Fitting a nanobody to a nuclear transport factor 2 family protein

Burying a greasy side chain is generally favorable, but burying a polar group costs it its water and calls for a replacement partner. A binder faces both conditions on this bacterial nuclear transport factor 2 family protein, where leucines, isoleucines and phenylalanines lie among charged side chains and exposed backbone. All structures and binding outcomes here are computed predictions, and none comes from an experiment.

Target sequence: MLTSDNLATDLIQHDPEIADGIASLRAALNEAQNGAPRIAHQKLHRVLAEGNFALCMIEGRRDGQHAGLFSLFRLADGKIVEHWTTCTPIPPRNEWKNDNGKF

Starting nanobody: QVQLVESGGGLVQAGGSLRLSCAASGFIENIIQMGWYRQAPGKEREFVAAIYPRVGSTYYADSVKGRFTISRDNAKNTVYLQMNSLKPEDTAVYYCAVIRLDLTYGIRLYSYWGQGTQVTVSS

Backbone model:
């Protein structure tokens, strides 16, 4: 368990399905659906960074669907203080119009 | 668990140099950022420098730009802080920190901290 600050919120959330705070992010990541995590991260493909912002391109599953999860984090004092994510499905391989994938 | 081992602190005269090291071991997969923070007596801990080991990009607090350089050795999971032109106000305990993405139970960004190494800059 990460120690949170005594501020009104310790993480500003931009995913409309998740409330502010590191505890809410953890709860969303621990949420189960049909006996499996609702959001599962399987592989970190790339990190891009500028200053205290890091963009992580993550392969995983959301609601049982194979997906690309592109998460942007603002970092301060060794902590995650702001979070954005965009999740898009990865279709079956036979539907791809290129060989490059989402990563 | 990530274990961080800091070294290289000490006493140095103003204008001098020191090189700090921080080696990470344990569950070191998917480290996103490694960095240095410092805390002087009676002051809040403040950011010094960070590196993103997968991409190599770096950034620095304004107070150390041009004097400090963070670098990496990815084969050893180690970062270095080269501190040049040291000033008495650089006196602090220096902490290494990492931010890691834990893929086992979904995304969990964890911060891990070392125990710190003292840097003392005498005038």
């Amino acid at each position: 368990m990460l120690t949170s600050d005594n501020l009104a919120t310790d993480l500003i959330q931009h995913d409309p399905e998740i409330a502010d705070g590191i505890a809410s992010l953890r709860a969303a990541l621990n949420e189960a659906q049909n006996g499996a995590p609702r959001i599962a991260h399987q592989k970190l493909h790339r990190v891009l960074a500028e200053g205290n912002f890091a963009l992580c391109m993550i392969e995983g599953r959301r609601d049982g669907q194979h997906a690309g999860l592109f998460s942007l984090f603002r970092l301060a004092d060794g902590k995650i203080v702001e979070h954005w994510t965009t999740c898009t499905p990865i279709p079956p391989r036979n539907e791809w119009k290129n060989d490059n994938g989402k990563f | 668990q990530v274990q961080l081992v800091e070294s290289g602190g000490g006493l140095v005269q103003a204008g001098g140099s020191l090189r700090l090291s921080c080696a990470a071991s344990g569950f070191i997969e998917n480290i996103i950022q490694m960095g240095w923070y410092r805390q002087a007596p009676g002051k809040e801990r403040e950011f010094v420098a960070a590196i993103y080991p997968r991409v190599g990009s770096t950034y620095y607090a304004d107070s150390v730009k041009g004097r400090f350089t963070i670098s990496r050795d990815n084969a050893k999971n180690t970062v270095y802080l080269q501190m040049n032109s040291l000033k008495p106000e650089d006196t602090a305990v220096y902490y290494c920190a990492v931010i890691r993405l834990d893929l086992t139970y979904g995304i969990r960004l964890y911060s891990y901290w070392g125990q710190g190494t003292q840097v003392t800059v005498s005038s």

Residues are numbered sequentially along each chain, without an antibody numbering scheme. The nanobody uses its three binding loops, CDR1, CDR2 and CDR3, and part of its framework. Each round alters the parent sequence, meaning the best design so far, and is judged against it. Substitutions are always in the binder.

1. Arg54Tyr/Ile107Pro alters two loops. Arg54 in CDR2 lies against target Leu44 and Val47 and hydrogen bonds to the Leu44 backbone, while Ile107 in CDR3 meets target Leu29, His41 and Phe73. The pair is predicted to be damaging, and the parent stays. Tyrosine keeps the packing but loses the hydrogen bond, and proline no longer reaches Phe73. Either loss could contribute.

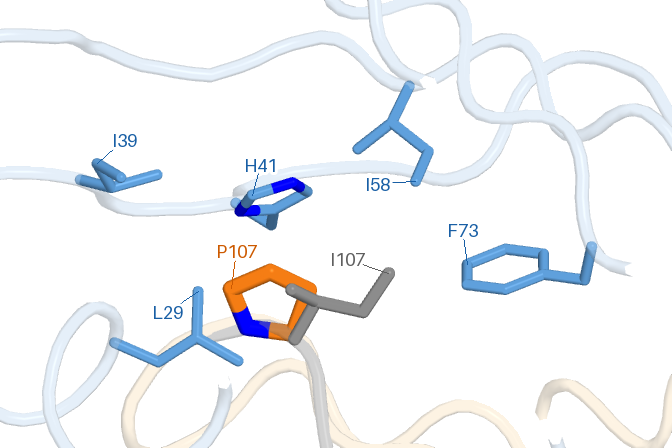
Ile107Pro is shown near target Leu29, His41 and Phe73, with the old side chain gray, the new one orange and target residues blue. In every panel, a dashed line is a polar contact in that particular model; the text counts only contacts that most of the models share.

2. Arg54Trp/Tyr59Ser replaces the same arginine along with CDR2 Tyr59, which covers target Gly51 and Asn52. The combination is predicted to be severely damaging and is dropped. No reliable complex emerges, so new contacts cannot be read. Plausibly, tryptophan cannot reproduce arginine's bond to the target backbone, or serine is too short to cover the loop.

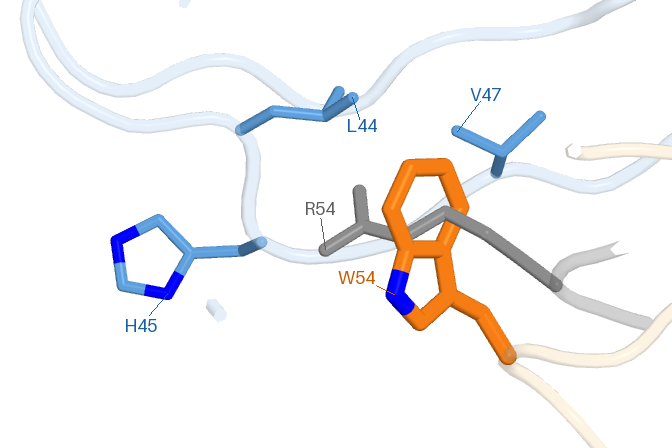
Arg54Trp is shown beside target Leu44, His45 and Val47.

3. Ser57Thr/Tyr59Thr changes CDR2 Ser57, which only grazes target Ala49, and again removes the ring over target Gly51 and Asn52. This too is predicted to be severely damaging. The binder's placement becomes uncertain. Loss of Tyr59 is a feature shared with round 2, although neither round isolates it.

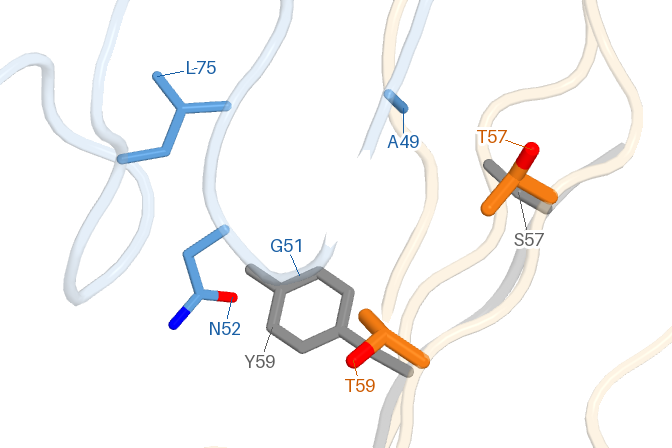
Tyr59Thr and Ser57Thr are shown near target Ala49, Gly51 and Asn52.

4. Tyr52Phe/Ile107Pro combines the CDR3 change from round 1 with one in CDR2, where Tyr52 rests on target Ala49 and Ala54 and hydrogen bonds to the Gly51 backbone. The result is predicted to be damaging, with no dependable binding geometry. Phenylalanine lacks the hydroxyl for that bond, but the proline may also be responsible.

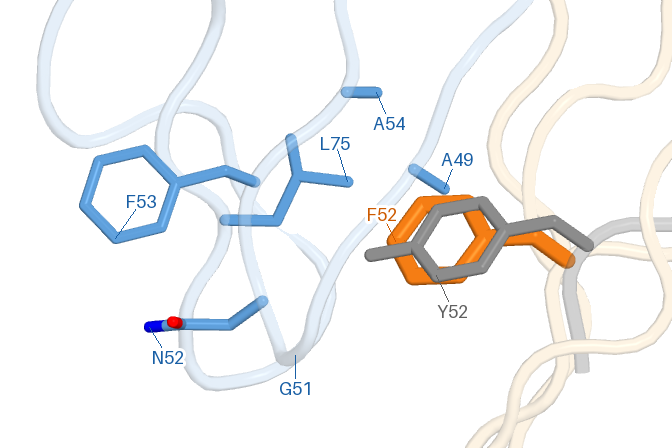
Tyr52Phe is shown near target Ala49, Gly51 and Ala54.

5. Ser57Pro/Leu109Val replaces the serine at the edge of target Ala49 and a CDR3 leucine that contacts target Phe73 and Ile80. These substitutions are predicted to be damaging and leave the complex poorly defined. Proline restricts the backbone and valine branches close to it, so either might disturb its loop, but there are no contacts to settle the question.

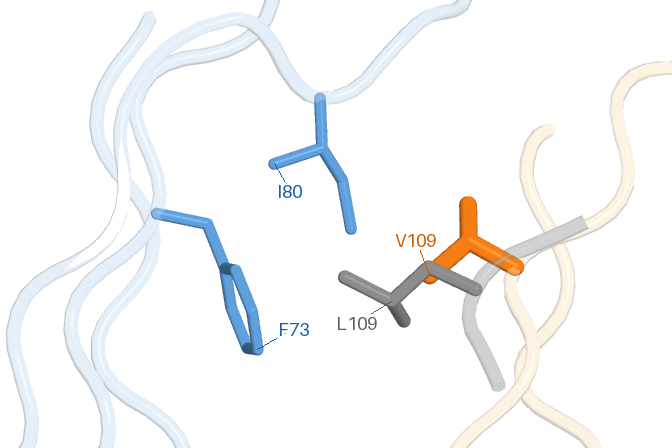
Leu109Val is shown beside target Phe73 and Ile80.

6. Tyr52Asn/Leu103Tyr exchanges the tyrosine bonded to target Gly51 and a CDR3 leucine lying against target His41 and Lys43. The variant is predicted to be severely damaging, and its position on the target is unresolved. Asparagine can donate a hydrogen bond but lacks tyrosine's reach and flat surface. The share due to position 103 is unknown.

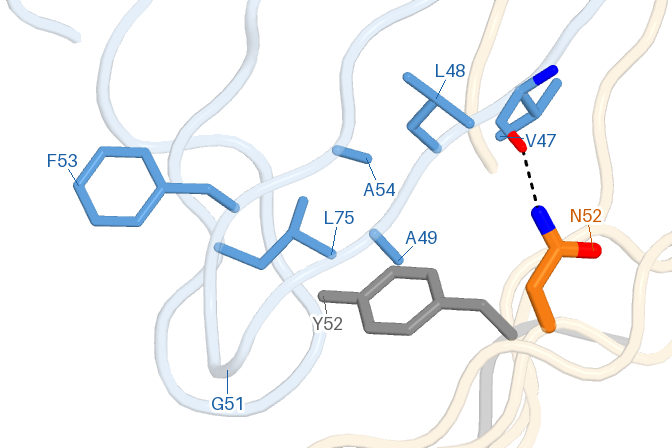
Tyr52Asn is shown near target Ala49, Gly51 and Ala54.

7. Asn30Thr changes a single CDR1 residue, one that touches target Leu44. On its own it is predicted to be severely damaging, and no trustworthy complex forms. So modest a contact does not explain the size of the effect. Asparagine may support a loop shape that branched threonine disfavors.

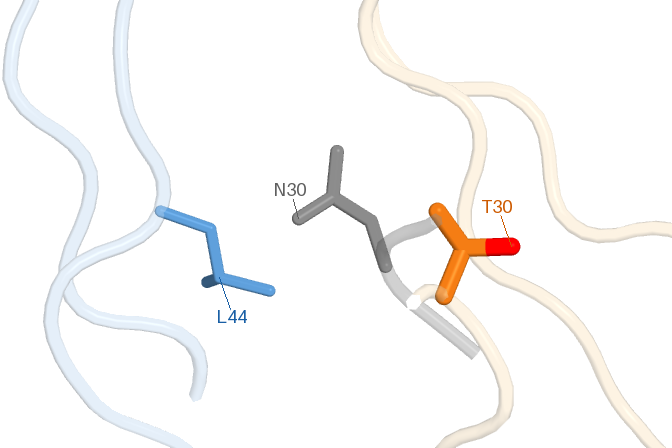
Binder Asn30Thr is shown beside target Leu44.

8. Gly106Asp adds an acidic side chain to CDR3, where glycine just brushes target His41. It is predicted to be tolerated. Aspartate hydrogen bonds to target Asn30, but the bond may only repay the cost of removing water from the carboxylate. With no clear gain, the parent is retained.

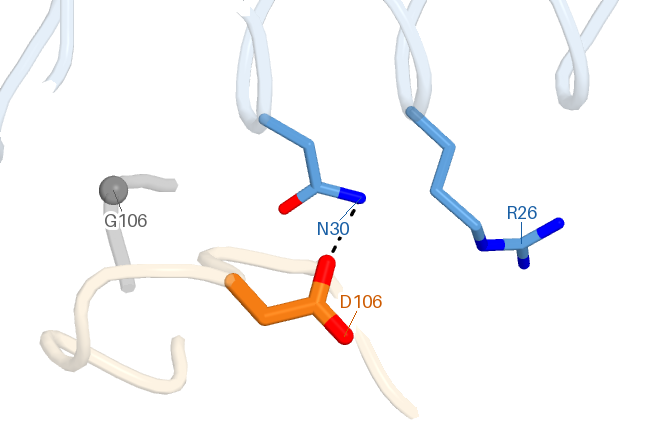
Gly106Asp is shown near target Arg26 and Asn30, with the old binder laid onto the new pose.

9. Tyr52Arg puts a flexible cation in place of the ring that covers target Ala49 and Ala54 and bonds to Gly51. This is predicted to be severely damaging, and the binder finds no convincing placement. Charge probably suits the small nonpolar patch poorly. All three replacements of Tyr52 occur in weaker designs, though only this one is tested alone.

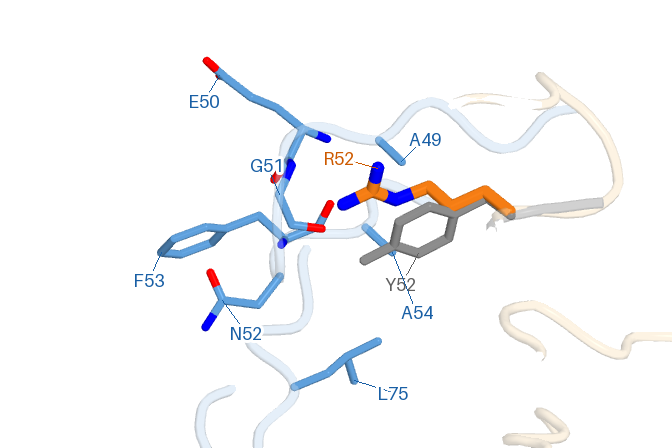
Tyr52Arg is shown near target Ala49, Gly51 and Ala54, with the variant laid onto the earlier design's pose.

10. Leu101Arg changes a CDR3 leucine nestled against target Leu44 and Ile58. The substitution is predicted to be severely damaging and yields no reliable structure of the complex. The likely reason is that these hydrocarbon neighbors offer a buried charge nothing in exchange for its lost water.

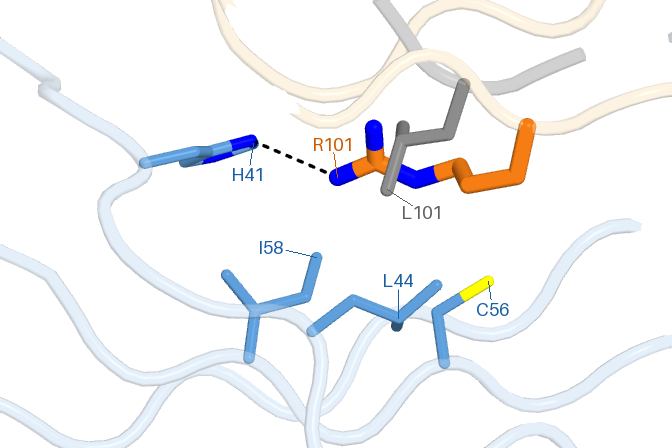
Leu101Arg is shown near target Leu44, Cys56 and Ile58.

11. Gln33Asn/Val55Thr shortens a CDR1 glutamine that contacts target Leu75 and adds polarity to a CDR2 valine that skims target Val47, Leu48 and Ala49. Together they are predicted to be severely damaging, with the binding geometry left in doubt. Lost reach or a hydroxyl facing nonpolar groups could each matter. The starting sequence remains the parent.

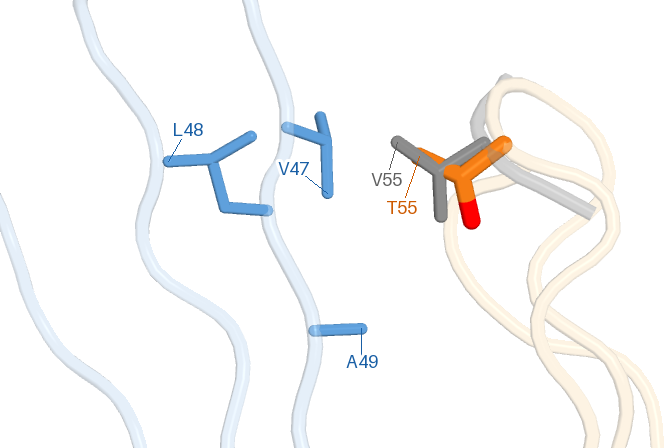
Val55Thr is shown near target Val47, Leu48 and Ala49.

12. Leu103Trp/Ile107Thr alters two CDR3 residues, the leucine against target His41 and Lys43 and the isoleucine against target Leu29, His41 and Phe73. The pair is predicted to be advantageous and becomes the parent sequence. Tryptophan spreads across target His41, Gln42, Lys43, Leu44 and Ile58, while threonine gives up Phe73 and hydrogen bonds to His41. Binder Leu109 gains contacts with target Leu25 and Arg26, and binder Asn30 leaves target Leu44. Broader burial and the new bond are both plausible causes, and neither is isolated.

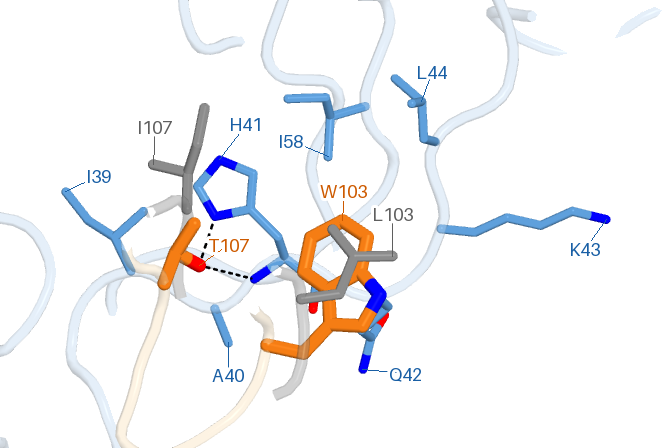
Leu103Trp and Ile107Thr are shown near target His41, Lys43, Leu44 and Ile58.

13. Leu109Pro removes a side chain that now contacts target Leu25, Leu29, Phe73 and Ile80, at a position whose backbone bonds to target Arg26. It is predicted to be advantageous and is carried forward. Proline itself only grazes Arg26, and binder Thr107 loses its bond to target His41. However, binder Leu101 gains target Cys56 and Phe73, and binder Tyr105 gains target Asn30. Proline probably favors a different arrangement of CDR3, a benefit that simply shortening the side chain, as in round 5, need not bring.

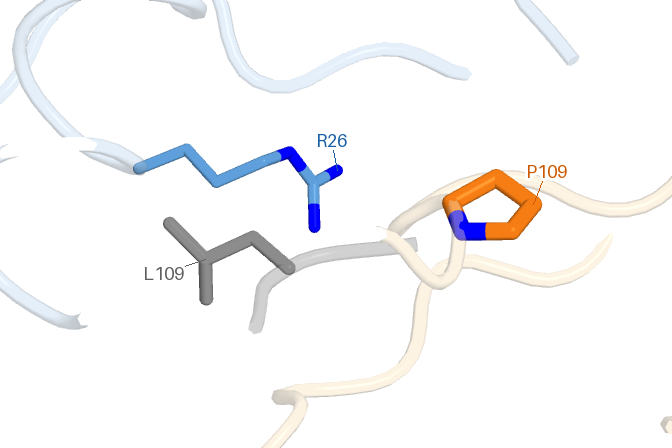
Leu109Pro is shown near target Arg26, with the old binder laid onto the new pose.

14. Tyr59Thr/Trp103Tyr reduces the residue covering target Gly51 and Asn52 and the one now seated on target His41, Leu44 and Ile58. The change is predicted to be damaging and is set aside. Threonine keeps only Gly51, while tyrosine contacts His41, Gln42 and Lys43 without reaching Leu44 or Ile58. Less coverage at either site could explain the decline.

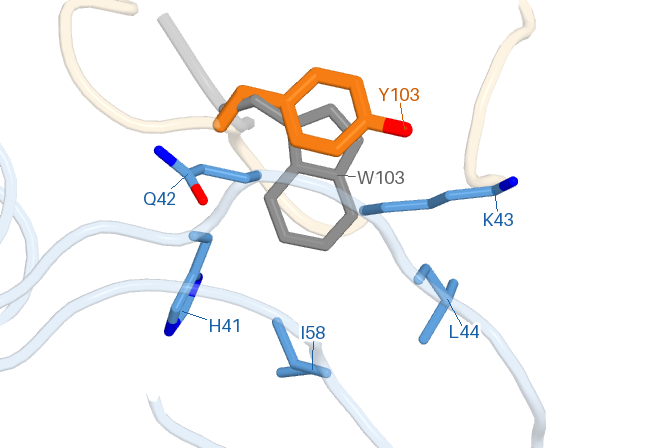
Trp103Tyr is shown among target His41, Gln42, Lys43, Leu44 and Ile58.

15. Ile32Met/Thr107Trp changes a CDR1 isoleucine that contacts target Cys56 and the threonine now only lightly touching target Arg26. This pairing is predicted to be damaging. Methionine trades Cys56 for target Ala54, Leu75 and Ile80, tryptophan reaches target Leu29 and His41, and binder Tyr105 no longer rests on target Asn30. The added packing does not explain the outcome, though the new side chains may displace their neighbors.

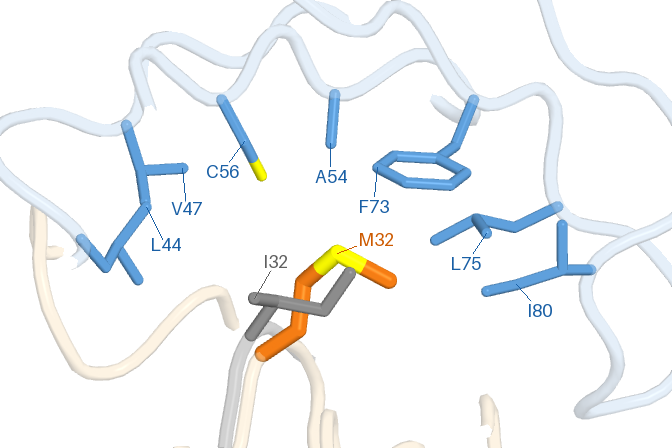
Ile32Met is shown near target Ala54, Cys56, Leu75 and Ile80.

16. Arg108Lys exchanges cations at a CDR3 position whose backbone hydrogen bonds to target Arg26. The exchange is predicted to be tolerated, and the parent stands. Lysine preserves the bond, as is reasonable for an interaction made by the main chain.

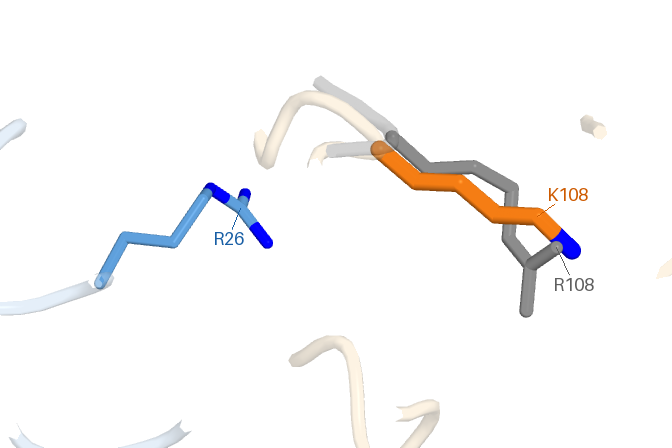
Arg108Lys is shown beside target Arg26.

17. Ser57Tyr places a large ring where serine scarcely meets target Ala49. It is predicted to be tolerated but is not adopted. Tyrosine lies along target Ala49, Glu50 and Gly51 and hydrogen bonds to the Gly51 backbone. There is evidently room in the model, but these contacts bring no clear gain, perhaps because binder Tyr52 already engages this patch.

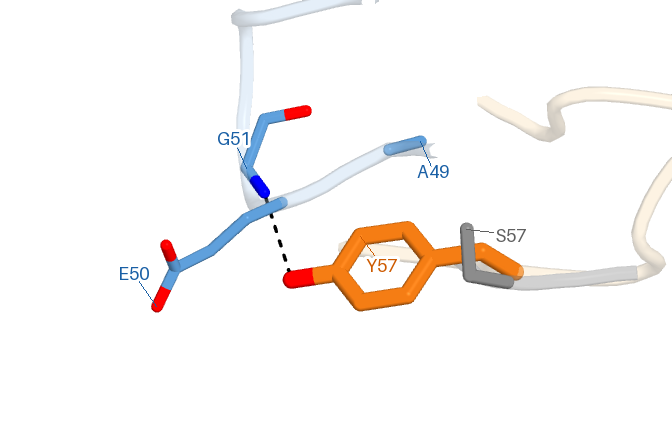
Ser57Tyr is shown near target Ala49, Glu50 and Gly51.

18. Asp102Glu/Gly106Asp changes two CDR3 residues. Asp102 forms a salt bridge with target Arg26, and the Gly106 backbone bonds to target Asn30. The pair is predicted to be tolerated, leaving the parent unchanged. Glutamate keeps the salt bridge, touches target Ile22 and bonds through its backbone to target His41, while the backbone bond from position 106 moves to Arg26. Binder Leu101 swaps target Cys56 for Ile58, so gains and losses may roughly cancel.

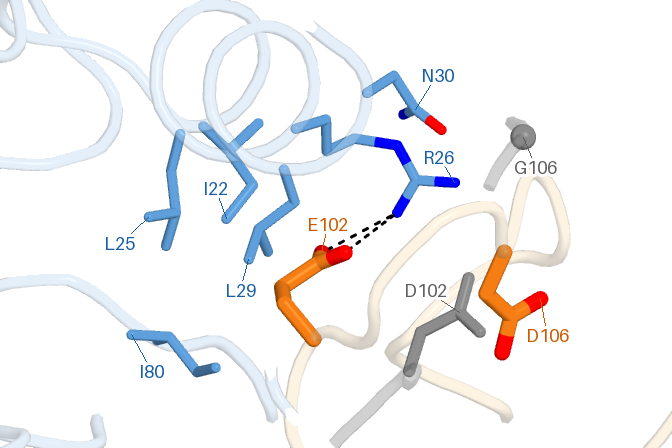
Asp102Glu and Gly106Asp are shown near target Ile22, Arg26 and Asn30.

The best design overall is the product of round 13, carrying Leu103Trp/Ile107Thr/Leu109Pro. It is predicted to be strongly advantageous relative to the start, and its interface is modelled with confidence.

Final nanobody: QVQLVESGGGLVQAGGSLRLSCAASGFIENIIQMGWYRQAPGKEREFVAAIYPRVGSTYYADSVKGRFTISRDNAKNTVYLQMNSLKPEDTAVYYCAVIRLDWTYGTRPYSYWGQGTQVTVSS

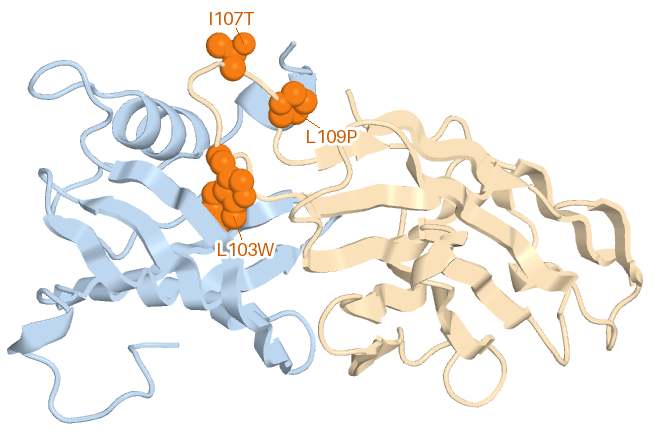
The final complex is shown with the target pale blue, the binder pale orange and side chains that differ from the start as orange spheres.

For this target, the predictions favor nonpolar side chains over the strands. Binder Leu101 belongs against target Cys56 and Phe73, and binder Trp103 against target His41, Leu44 and Ile58. Binder Ile32 and Ile99 add coverage of target Cys56, Leu75 and Ile80. Proline at binder position 109 appears to help through loop shape, and the best designs have a small polar threonine at 107.

Around that core, the predictions favor groups that combine packing with hydrogen bonds to the target backbone. Binder Tyr52 does this at target Gly51, and binder Arg54 at target Leu44 and His45, with binder Tyr59 covering the nearby loop. Framework Tyr37 and Trp113 meet target Asp77 and Gly78, although neither is varied here. On the helical side, target Arg26 pairs with an acidic residue at binder position 102 and with the backbone at 108.

The clearest things to avoid are arginine at binder positions 52 and 101 and threonine in place of binder Asn30, each predicted to be severely damaging alone. Replacing Arg54 or shrinking Tyr59 also looks unfavorable, on evidence from paired substitutions only. Extra contacts from binder positions 57 and 106 bring no clear predicted benefit.